Substitutions in an antibody Fv against a DUF1450 domain-containing protein

The surface covered by the binder is made mostly of loops, bordered by short stretches of strand and helix. It belongs to a DUF1450 domain-containing protein from Eubacteriales, and the sequence may represent only one domain.

Target sequence: MSKSIRVCPFCSNVDIDKLKRIIGEENVNTGCVSACRKDKTQFFGRINGSYVMTKTEEEFFDECK

Starting Fv: VH: EVKLQESGGGLVQPGGSMKLSCVASGFTSDDYLMSWVRQSPEKGLEWVAEIGPKASGGATHYAESVKGKFIISRDDSKSRLYLQMNSLRAEDTGIYYCVLVNLEDPIKKYWGQGTSVTVSS VL: DIQLTQSPAFMAASPGEKVTITCSVSSSINKNYLHWYQQKSETSPKPWIYGASKLASGVPVRFSGSGSGTSYSLTISSMEAEDAATYYCQQIFRGTSTFGGGTKLEIK

A model of the two together, with the target as the first chain:
């Protein structure tokens, strides 16, 4: 079952093109995720509506799989 | 189609105040990032301030050069963006653009035509 | 804050020449946050390239963008007279934004 992923294009800190390649373009959308942070070491988004934050981009991609 | 029109610019003396306004039309989503960008011959394009959508709590961010003297605000019911400018100095002179970015399709960025601000004695 | 340095500041190219304009970023950024604008005299900047490499609607295919980390470029494979303009790079990240100083490109 594919997950529905929402990331902010300016704050989630993930490579959105790579995310789309990994989990399918239809499963990724962009918009506000209600989490504006300045800490450059955090990666975050909403996975099936639930907020997820990880310390690495790879961990975030793993949560989306 | 989204269209933006700025107004409120003009001539102002150093130390003075001025309020810029931007009207958006064709605007169908509340998920927009709105900002002000200014341009001068000396500095080129310079981002000034931004305000996030309601979902972000209307989070505001400012360039260091204008913190404490400019206030960005938005009125989504009227599709308007504002910039209150206080303690104006000559280096604040420039063309001020209203910019809107659709967070759901961030390739779509919209710029107004600009309003001119001149700070001179 | 992140600083963007464009090079060259000015250049001229003959019709048909390949043009490369660079944008250096003071620390590594996600390429999705790097954008390019074209601005012609007395008009507002126009969105040109998004996320380092994606062309905006209506942009000729002779334009391309590339780069990652701290180094990004805009390339025109074959210069045309209508390409004479000033090009700006921009970074947007977590409520802040920075523009490069611009590259003024003229036709010879």
């Amino acid at each position: 079952m594919s997950k529905s992923i929402r990331v902010c294009p300016f704050c989630s800190n993930v490579d959105i093109d790579k995310l789309k390649r990994i989990i399918g373009e239809e499963n990724v959308n962009t918009g506000c995720v209600s989490a504006c942070r300045k800490d450059k070491t955090q990666f975050f988004g909403r996975i099936n509506g639930s907020y997820v934050m990880t310390k690495t981009e790879e961990e975030f991609f793993d949560e989306c799989k | 189609e989204v269209k933006l029109q700025e107004s409120g610019g003009g001539l102002v003396q150093p130390g003075g105040s001025m309020k810029l306004s931007c009207v958006a039309s064709g605007f169908t989503s509340d998920d927009y990032l709105m900002s002000w960008v200014r341009q001068s011959p000396e500095k080129g394009l310079e981002w000034v301030a931004e305000i996030g959508p309601k979902a972000s709590g209307g989070a505001t961010h400012y360039a260091e050069s204008v913190k404490g003297k400019f206030i960005i605000s938005r009125d989504d019911s009227k599709s308007r963006l504002y910039l209150q400018m206080n303690s104006l100095r000559a280096e604040d002179t420039g063309i001020y653009y209203c910019v809107l970015v659709n967070l759901e399709d961030p390739i779509k960025k919209y710029w107004g035509q600009g309003t001119s601000v001149t700070v001179s004695s | 804050d992140i600083q963007l340095t464009q090079s060259p500041a000015f250049m001229a190219a003959s019709p048909g020449e390949k043009v490369t304009i660079t944008c250096s970023v003071s620390s590594s950024i996600n390429k999705n946050y790097l954008h390019w604008y074209q601005q012609k005299s007395e008009t507002s900047p126009k969105p040109w390239i998004y996320g380092a490499s994606k062309l905006a609607s209506g942009v000729p295919v002779r334009f391309s963008g590339s780069g990652s980390g701290t180094s990004y470029s805009l390339t025109i494979s074959s210069m045309e007279a209508e390409d004479a303009a000033t090009y700006y790079c921009q970074q947007i990240f977590r409520g802040t934004s920075t523009f490069g100083g611009g590259t003024k490109l003229e036709i010879k």

On the target, the loops supply residues 8–15, G31, C32, S34 and 36–40, the strands supply R6 and T30, and the helices supply I16, D17 and E57. Binder residues are marked HC (heavy chain) or LC (light chain) and numbered sequentially along each chain. Every structure and outcome here is a computed view of the interface, not a laboratory finding. Each round modifies the best design so far and is compared with it, beginning with an Fv that cannot be placed reliably on the target.

Round 1. HC D31Y is expected to reduce affinity. It exchanges a small acid in CDR-H1 for a large aromatic ring. Neither version has a dependable pose, so no contact explains the decline, and the aspartate stays.

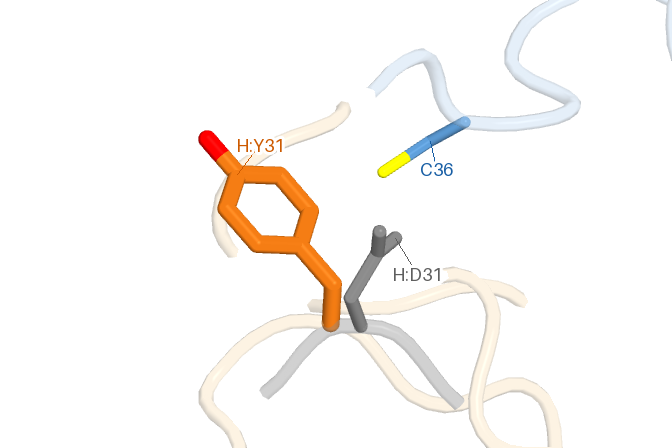
HC D31Y near target C36, with the old binder laid onto the new pose; in close-ups the old side chain is gray, the new one orange and target residues blue. These views use one predicted model apiece and draw its polar contacts as dashes; a bond that most other predictions lack is treated as absent in the text.

Round 2. With HC D31Y + HC A55S + LC R94D, predicted affinity is lower. The tyrosine is joined by a hydroxyl in CDR-H2 and a charge reversal in CDR-L3. The binder's placement remains uncertain, and all three are discarded.

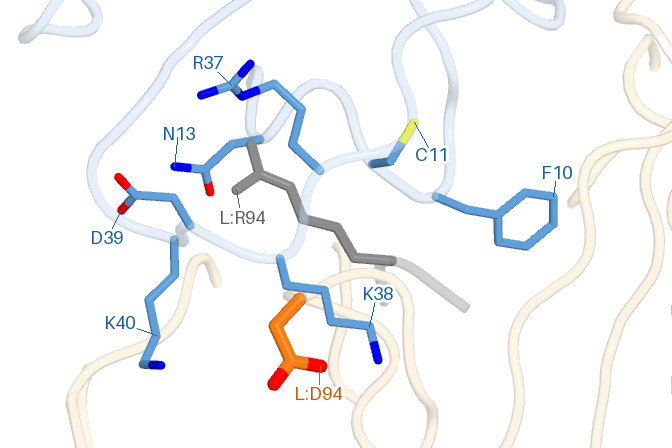
LC R94D with target F10, C11, N13 and R37 through K40.

Round 3. HC L103A + LC Y33F also lowers predicted affinity. One substitution shortens a CDR-H3 side chain and the other removes a CDR-L1 hydroxyl. Their effects cannot be separated, and neither is kept.

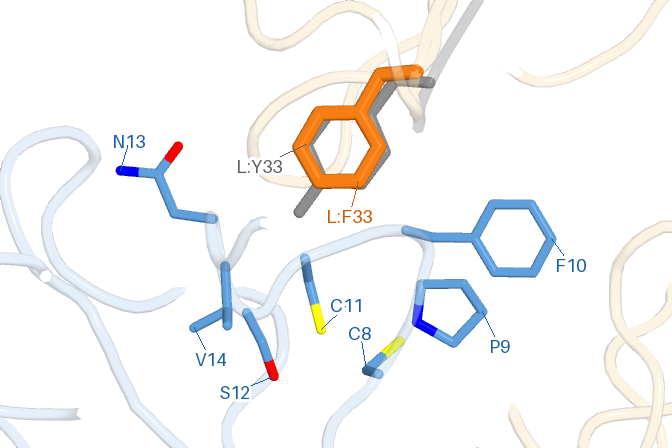
LC Y33F with target residues C8 through V14.

Round 4. LC K31Y + LC Y33D + LC R94L is expected to reduce affinity. CDR-L1 and CDR-L3 together lose two positive charges and gain a negative one. No trustworthy interface emerges, and the set is dropped.

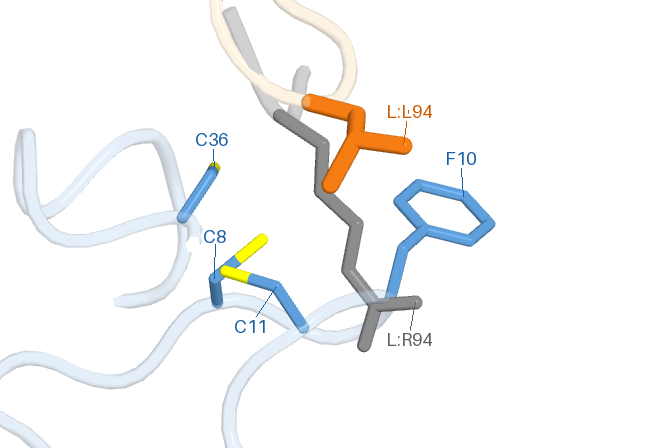
LC R94L with target C8, F10, C11 and C36, the old binder laid onto the new pose.

Round 5. Predicted affinity falls with HC P106F + LC I92V. CDR-H3 loses a backbone-restraining proline and CDR-L3 loses a methyl group. Without a settled pose the cause is unknown, and the original residues remain.

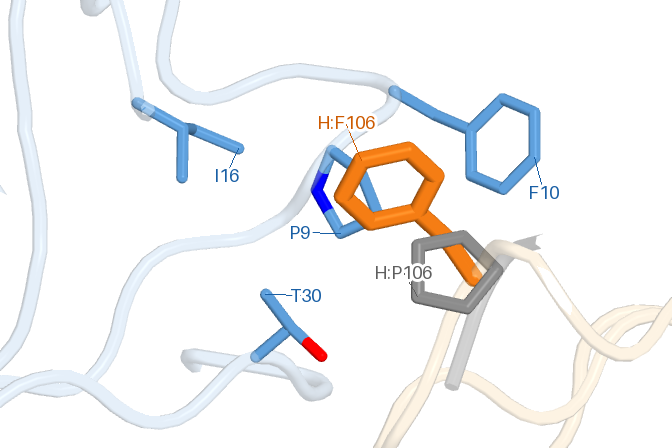
HC P106F with target P9, F10, I16 and T30.

Round 6. LC N30T leaves predicted affinity about the same. One small polar residue replaces another in CDR-L1, the pose stays unresolved, and asparagine is retained.

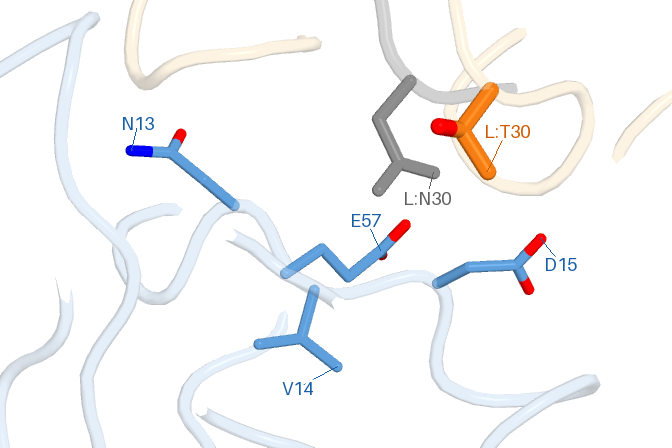
LC N30T with target N13, V14, D15 and E57.

Round 7. For HC D31S, predicted affinity is lower. Small serine, like bulky tyrosine, fares worse than aspartate in CDR-H1, although no reliable contact shows why. It is not adopted.

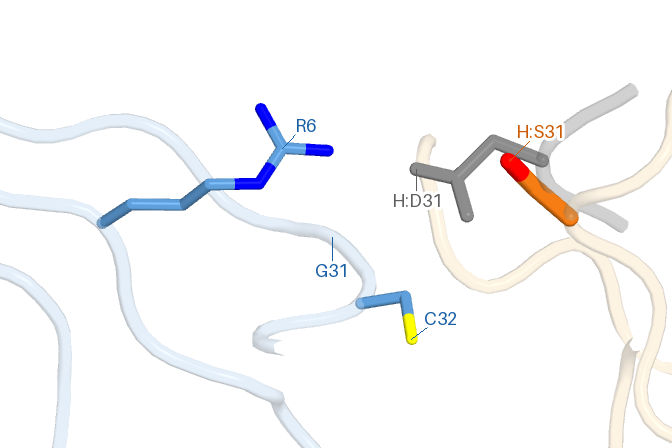
HC D31S with target R6, G31 and C32.

Round 8. HC D31N + LC R94G is expected to reduce affinity. Asparagine keeps the shape of aspartate without its charge, while glycine strips a side chain from CDR-L3. The binder still lacks a clear position, and both are set aside.

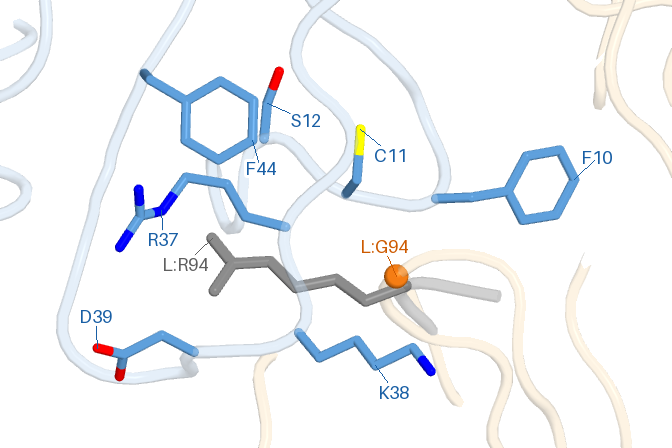
LC R94G with target F10, C11, S12, R37, K38, D39 and F44.

Round 9. LC N32D gives lower predicted affinity and is dropped. It adds a negative charge to CDR-L1. Repulsion from target D15 and D17 is conceivable, but the pose is too doubtful to establish it.

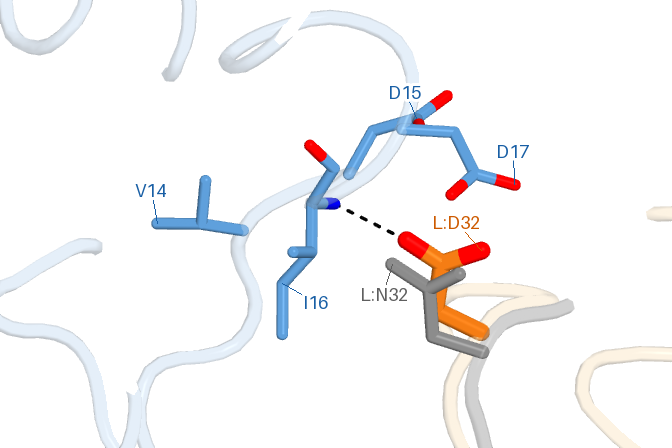
LC N32D with target V14, D15, I16 and D17.

Round 10. With HC P53V + LC R94E, affinity is expected to decline. The pair removes a CDR-H2 proline and reverses a CDR-L3 charge. No dependable contacts account for the result, and neither is kept.

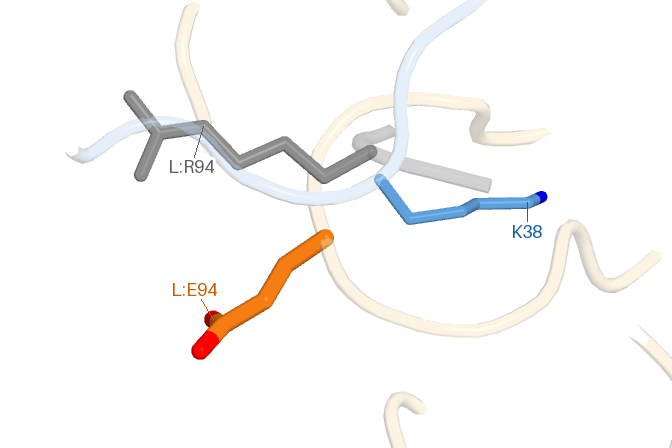
LC R94E near target K38, with the old binder laid onto the new pose.

Round 11. HC L103F + LC N30D + LC F93I reduces predicted affinity. CDR-H3 gains a ring, CDR-L1 gains an acid and CDR-L3 loses a ring. Placement is again uncertain, so the starting Fv remains the best design so far.

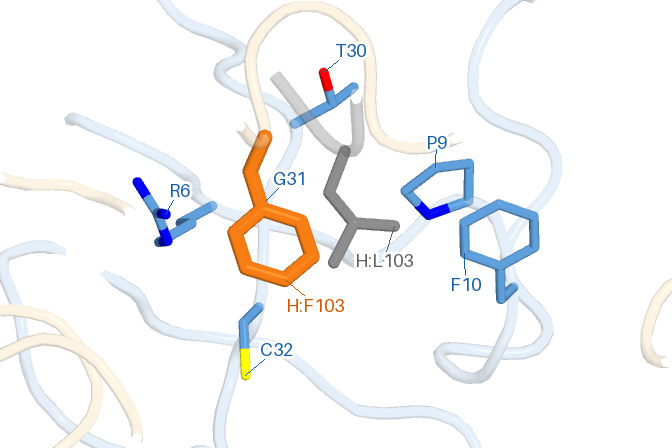
HC L103F with target R6, P9, F10, T30, G31 and C32.

Round 12. HC L33R + HC V101L + HC L103Y is expected to enhance affinity, and a credible pose appears. HC R33 in CDR-H1 and HC L101 in CDR-H3 both rest against target F10. HC Y103 lies across target C8, P9, F10, G31 and C32, with a backbone hydrogen bond to target T30. Arginine and leucine both suit an aromatic neighbor, so enclosing F10 plausibly anchors the binder. No single substitution can take the credit, and all three are carried forward.

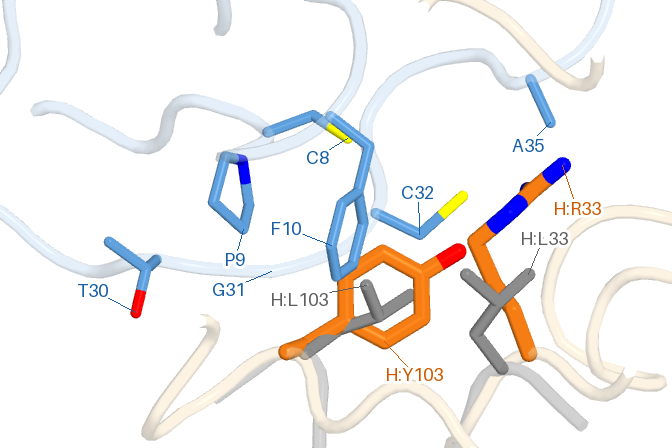
HC L103Y and HC L33R with target C8, P9, F10, T30, G31 and C32.

Round 13. After HC R33L + HC Y103T + LC F93D, predicted affinity is much lower and the pose becomes unreliable again. HC R33 and HC Y103 had both met target F10, while LC F93 had touched target C11, N13 and K40. Removing two rings and a long side chain probably takes away too much contact surface. The round 12 design stands.

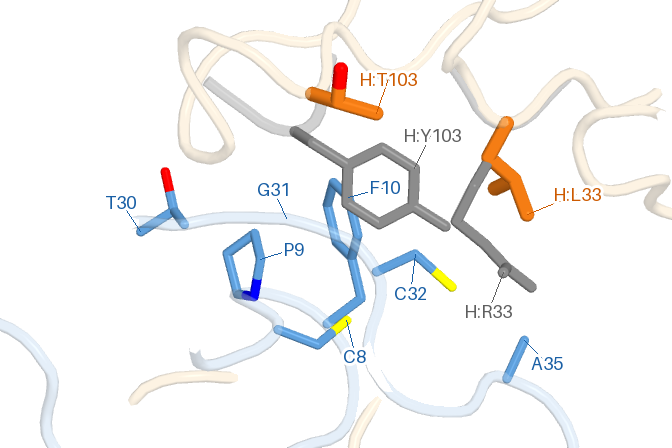
HC Y103T and HC R33L with target C8 through F10 and T30 through C32, the variant laid onto the earlier design's pose.

Round 14. With LC N32F, predicted affinity is higher. The asparagine in CDR-L1 only grazed target V14 and D15, whereas phenylalanine reaches target P9, D15, I16 and D17. Nearby, LC N30 gains a hydrogen bond to target E57, and LC Y33 gains contact with target P9 and a hydrogen bond to the target V14 backbone. LC F93 loses contact with target C11. The gain belongs to this one substitution, probably because the ring covers nonpolar surface on P9 and I16 and helps seat its loop. It is kept.

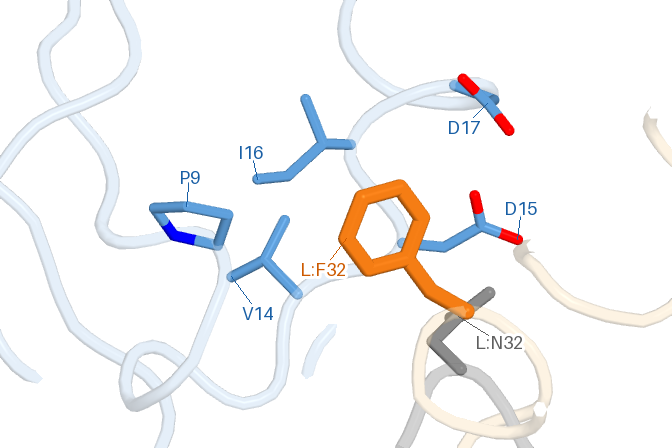
LC N32F with target P9, V14, D15, I16 and D17.

Round 15. HC A55E + LC R94I is expected to enhance affinity. In CDR-H2, alanine only brushed target S34, but glutamate forms a salt bridge with target R6 and touches target C32. In CDR-L3, arginine had hydrogen-bonded to the backbone of target C11, R37, D39 and Q42. Isoleucine gives up those bonds, keeps the backbone-to-backbone bond with target F10, and fits against target C11, C36 and K38. Elsewhere, HC E104 gains a backbone hydrogen bond to target T30, LC Q91 bonds to target K40, and LC I92 meets target F10. The new charge pair, the nonpolar fit or both may be responsible, and both substitutions are kept.

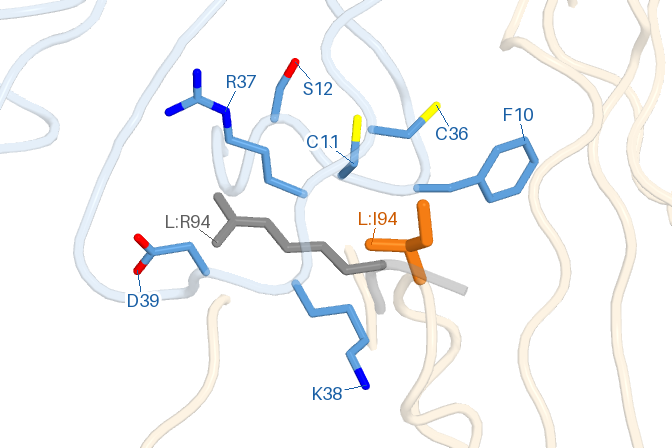
LC R94I with target F10, C11, S12 and C36 through D39.

Round 16. HC L101A + LC F32I is expected to reduce affinity sharply. HC A101 still touches target F10, but with a smaller side chain. LC I32 meets target N13, V14 and D15, abandoning the P9, I16 and D17 contacts of the ring. HC P106 gains contact with target F10 and LC N30 bonds to target N13, but the bonds from LC N30 to target E57 and from HC E104 to target T30 disappear. Either substitution could have loosened the fit, and both are dropped.

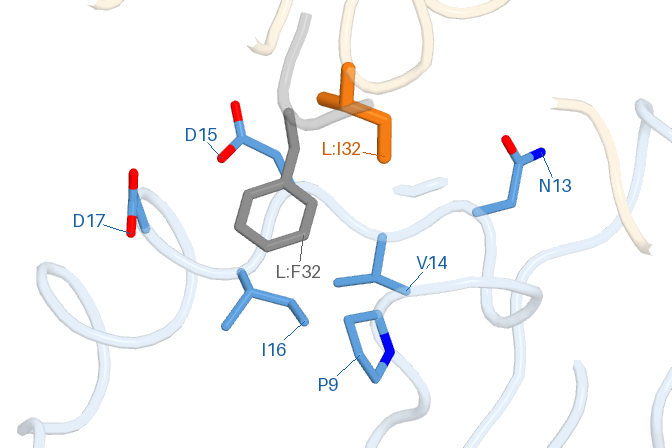
LC F32I with target P9 and N13 through D17.

Round 17. Predicted affinity is far lower for LC Y33D + LC T96Q, and no dependable pose survives. LC Y33 had lain against target P9, F10 and N13 and hydrogen-bonded to the backbone of N13 and V14. LC T96, in CDR-L3, had no consistent contact. Losing the tyrosine is thus the likelier cause, though it is not tested alone. Neither substitution is retained.

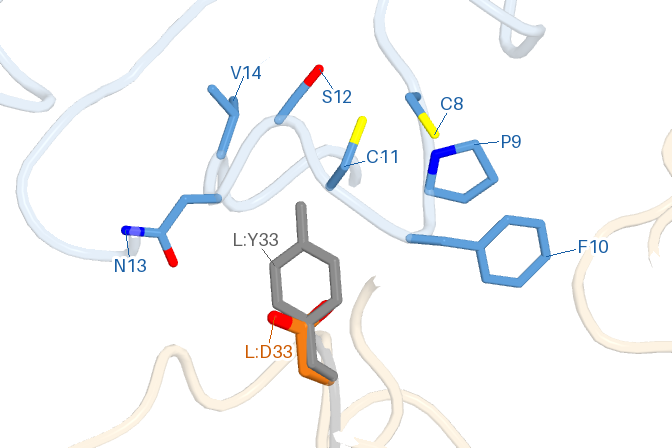
LC Y33D with target C8 through V14, the variant laid onto the earlier design's pose.

Round 18. LC F93L + LC I94D + LC G95Y brings a large drop in predicted affinity. LC L93 keeps target C11 and N13 but loses F10 and K40. LC D94 forms a salt bridge with target K40 but gives up the backbone bond to F10 and the contacts with C11, C36 and K38. LC Y95 reaches target C36 and R37, where glycine only skimmed K38, and LC Q91 loses its bond to target K40. The new contacts apparently cannot repay the loosened hold around F10, and the set is discarded.

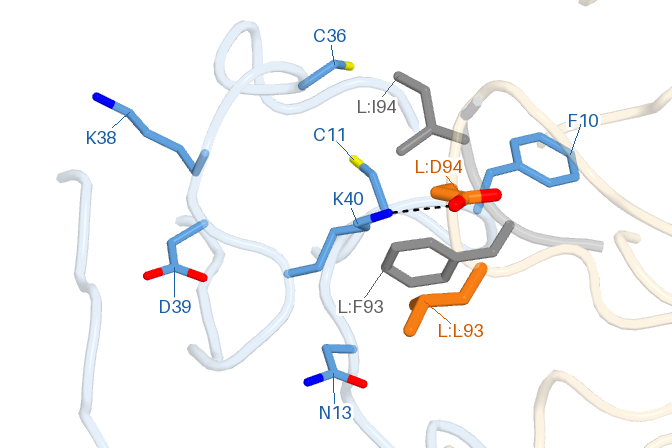
LC F93L and LC I94D with target F10, C11, N13, C36, K38, D39 and K40.

The best design overall comes from round 15 and carries HC L33R + HC A55E + HC V101L + HC L103Y + LC N32F + LC R94I. Its predicted affinity is far higher than that of the starting Fv, although the modelled interface is only moderately certain.

Final Fv: VH: EVKLQESGGGLVQPGGSMKLSCVASGFTSDDYRMSWVRQSPEKGLEWVAEIGPKESGGATHYAESVKGKFIISRDDSKSRLYLQMNSLRAEDTGIYYCVLLNYEDPIKKYWGQGTSVTVSS VL: DIQLTQSPAFMAASPGEKVTITCSVSSSINKFYLHWYQQKSETSPKPWIYGASKLASGVPVRFSGSGSGTSYSLTISSMEAEDAATYYCQQIFIGTSTFGGGTKLEIK

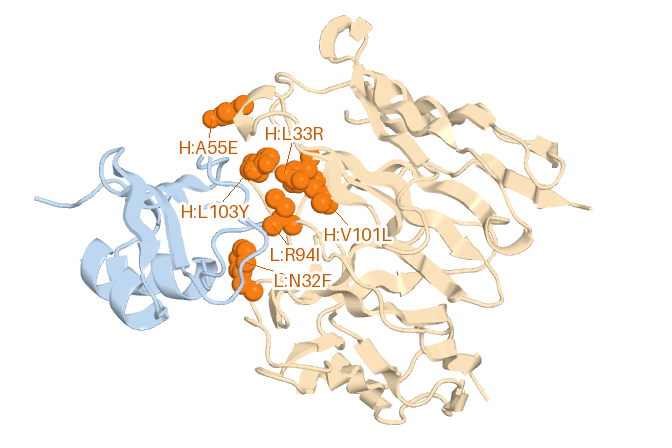
The final complex, with the target pale blue, the binder pale orange and side chains that differ from the start as orange spheres.

The predictions favor a binder that surrounds target F10 and its loop. The heavy chain does this with a long arginine at HC 33, leucine at HC 101 and tyrosine at HC 103. The light chain adds isoleucine at LC 92, phenylalanine at LC 93, and a tyrosine at LC 33 that also bonds to the target backbone. The clearest individual preference is phenylalanine at LC 32, over target P9 and I16. Isoleucine at LC 94, beside target C11 and C36, and glutamate at HC 55, facing target R6, are favored as a pair. Polar contacts from LC N30, K54 and Q91 to target E57, D17 and K40, respectively, complete the rim.

The predictions disfavor shrinking the side chains around target P9 and F10, placing aspartate at LC 32, 33, 93 or 94, and trading close packing for a salt bridge. Most of these warnings come from combined substitutions, so they apply more firmly to the pattern than to any one residue.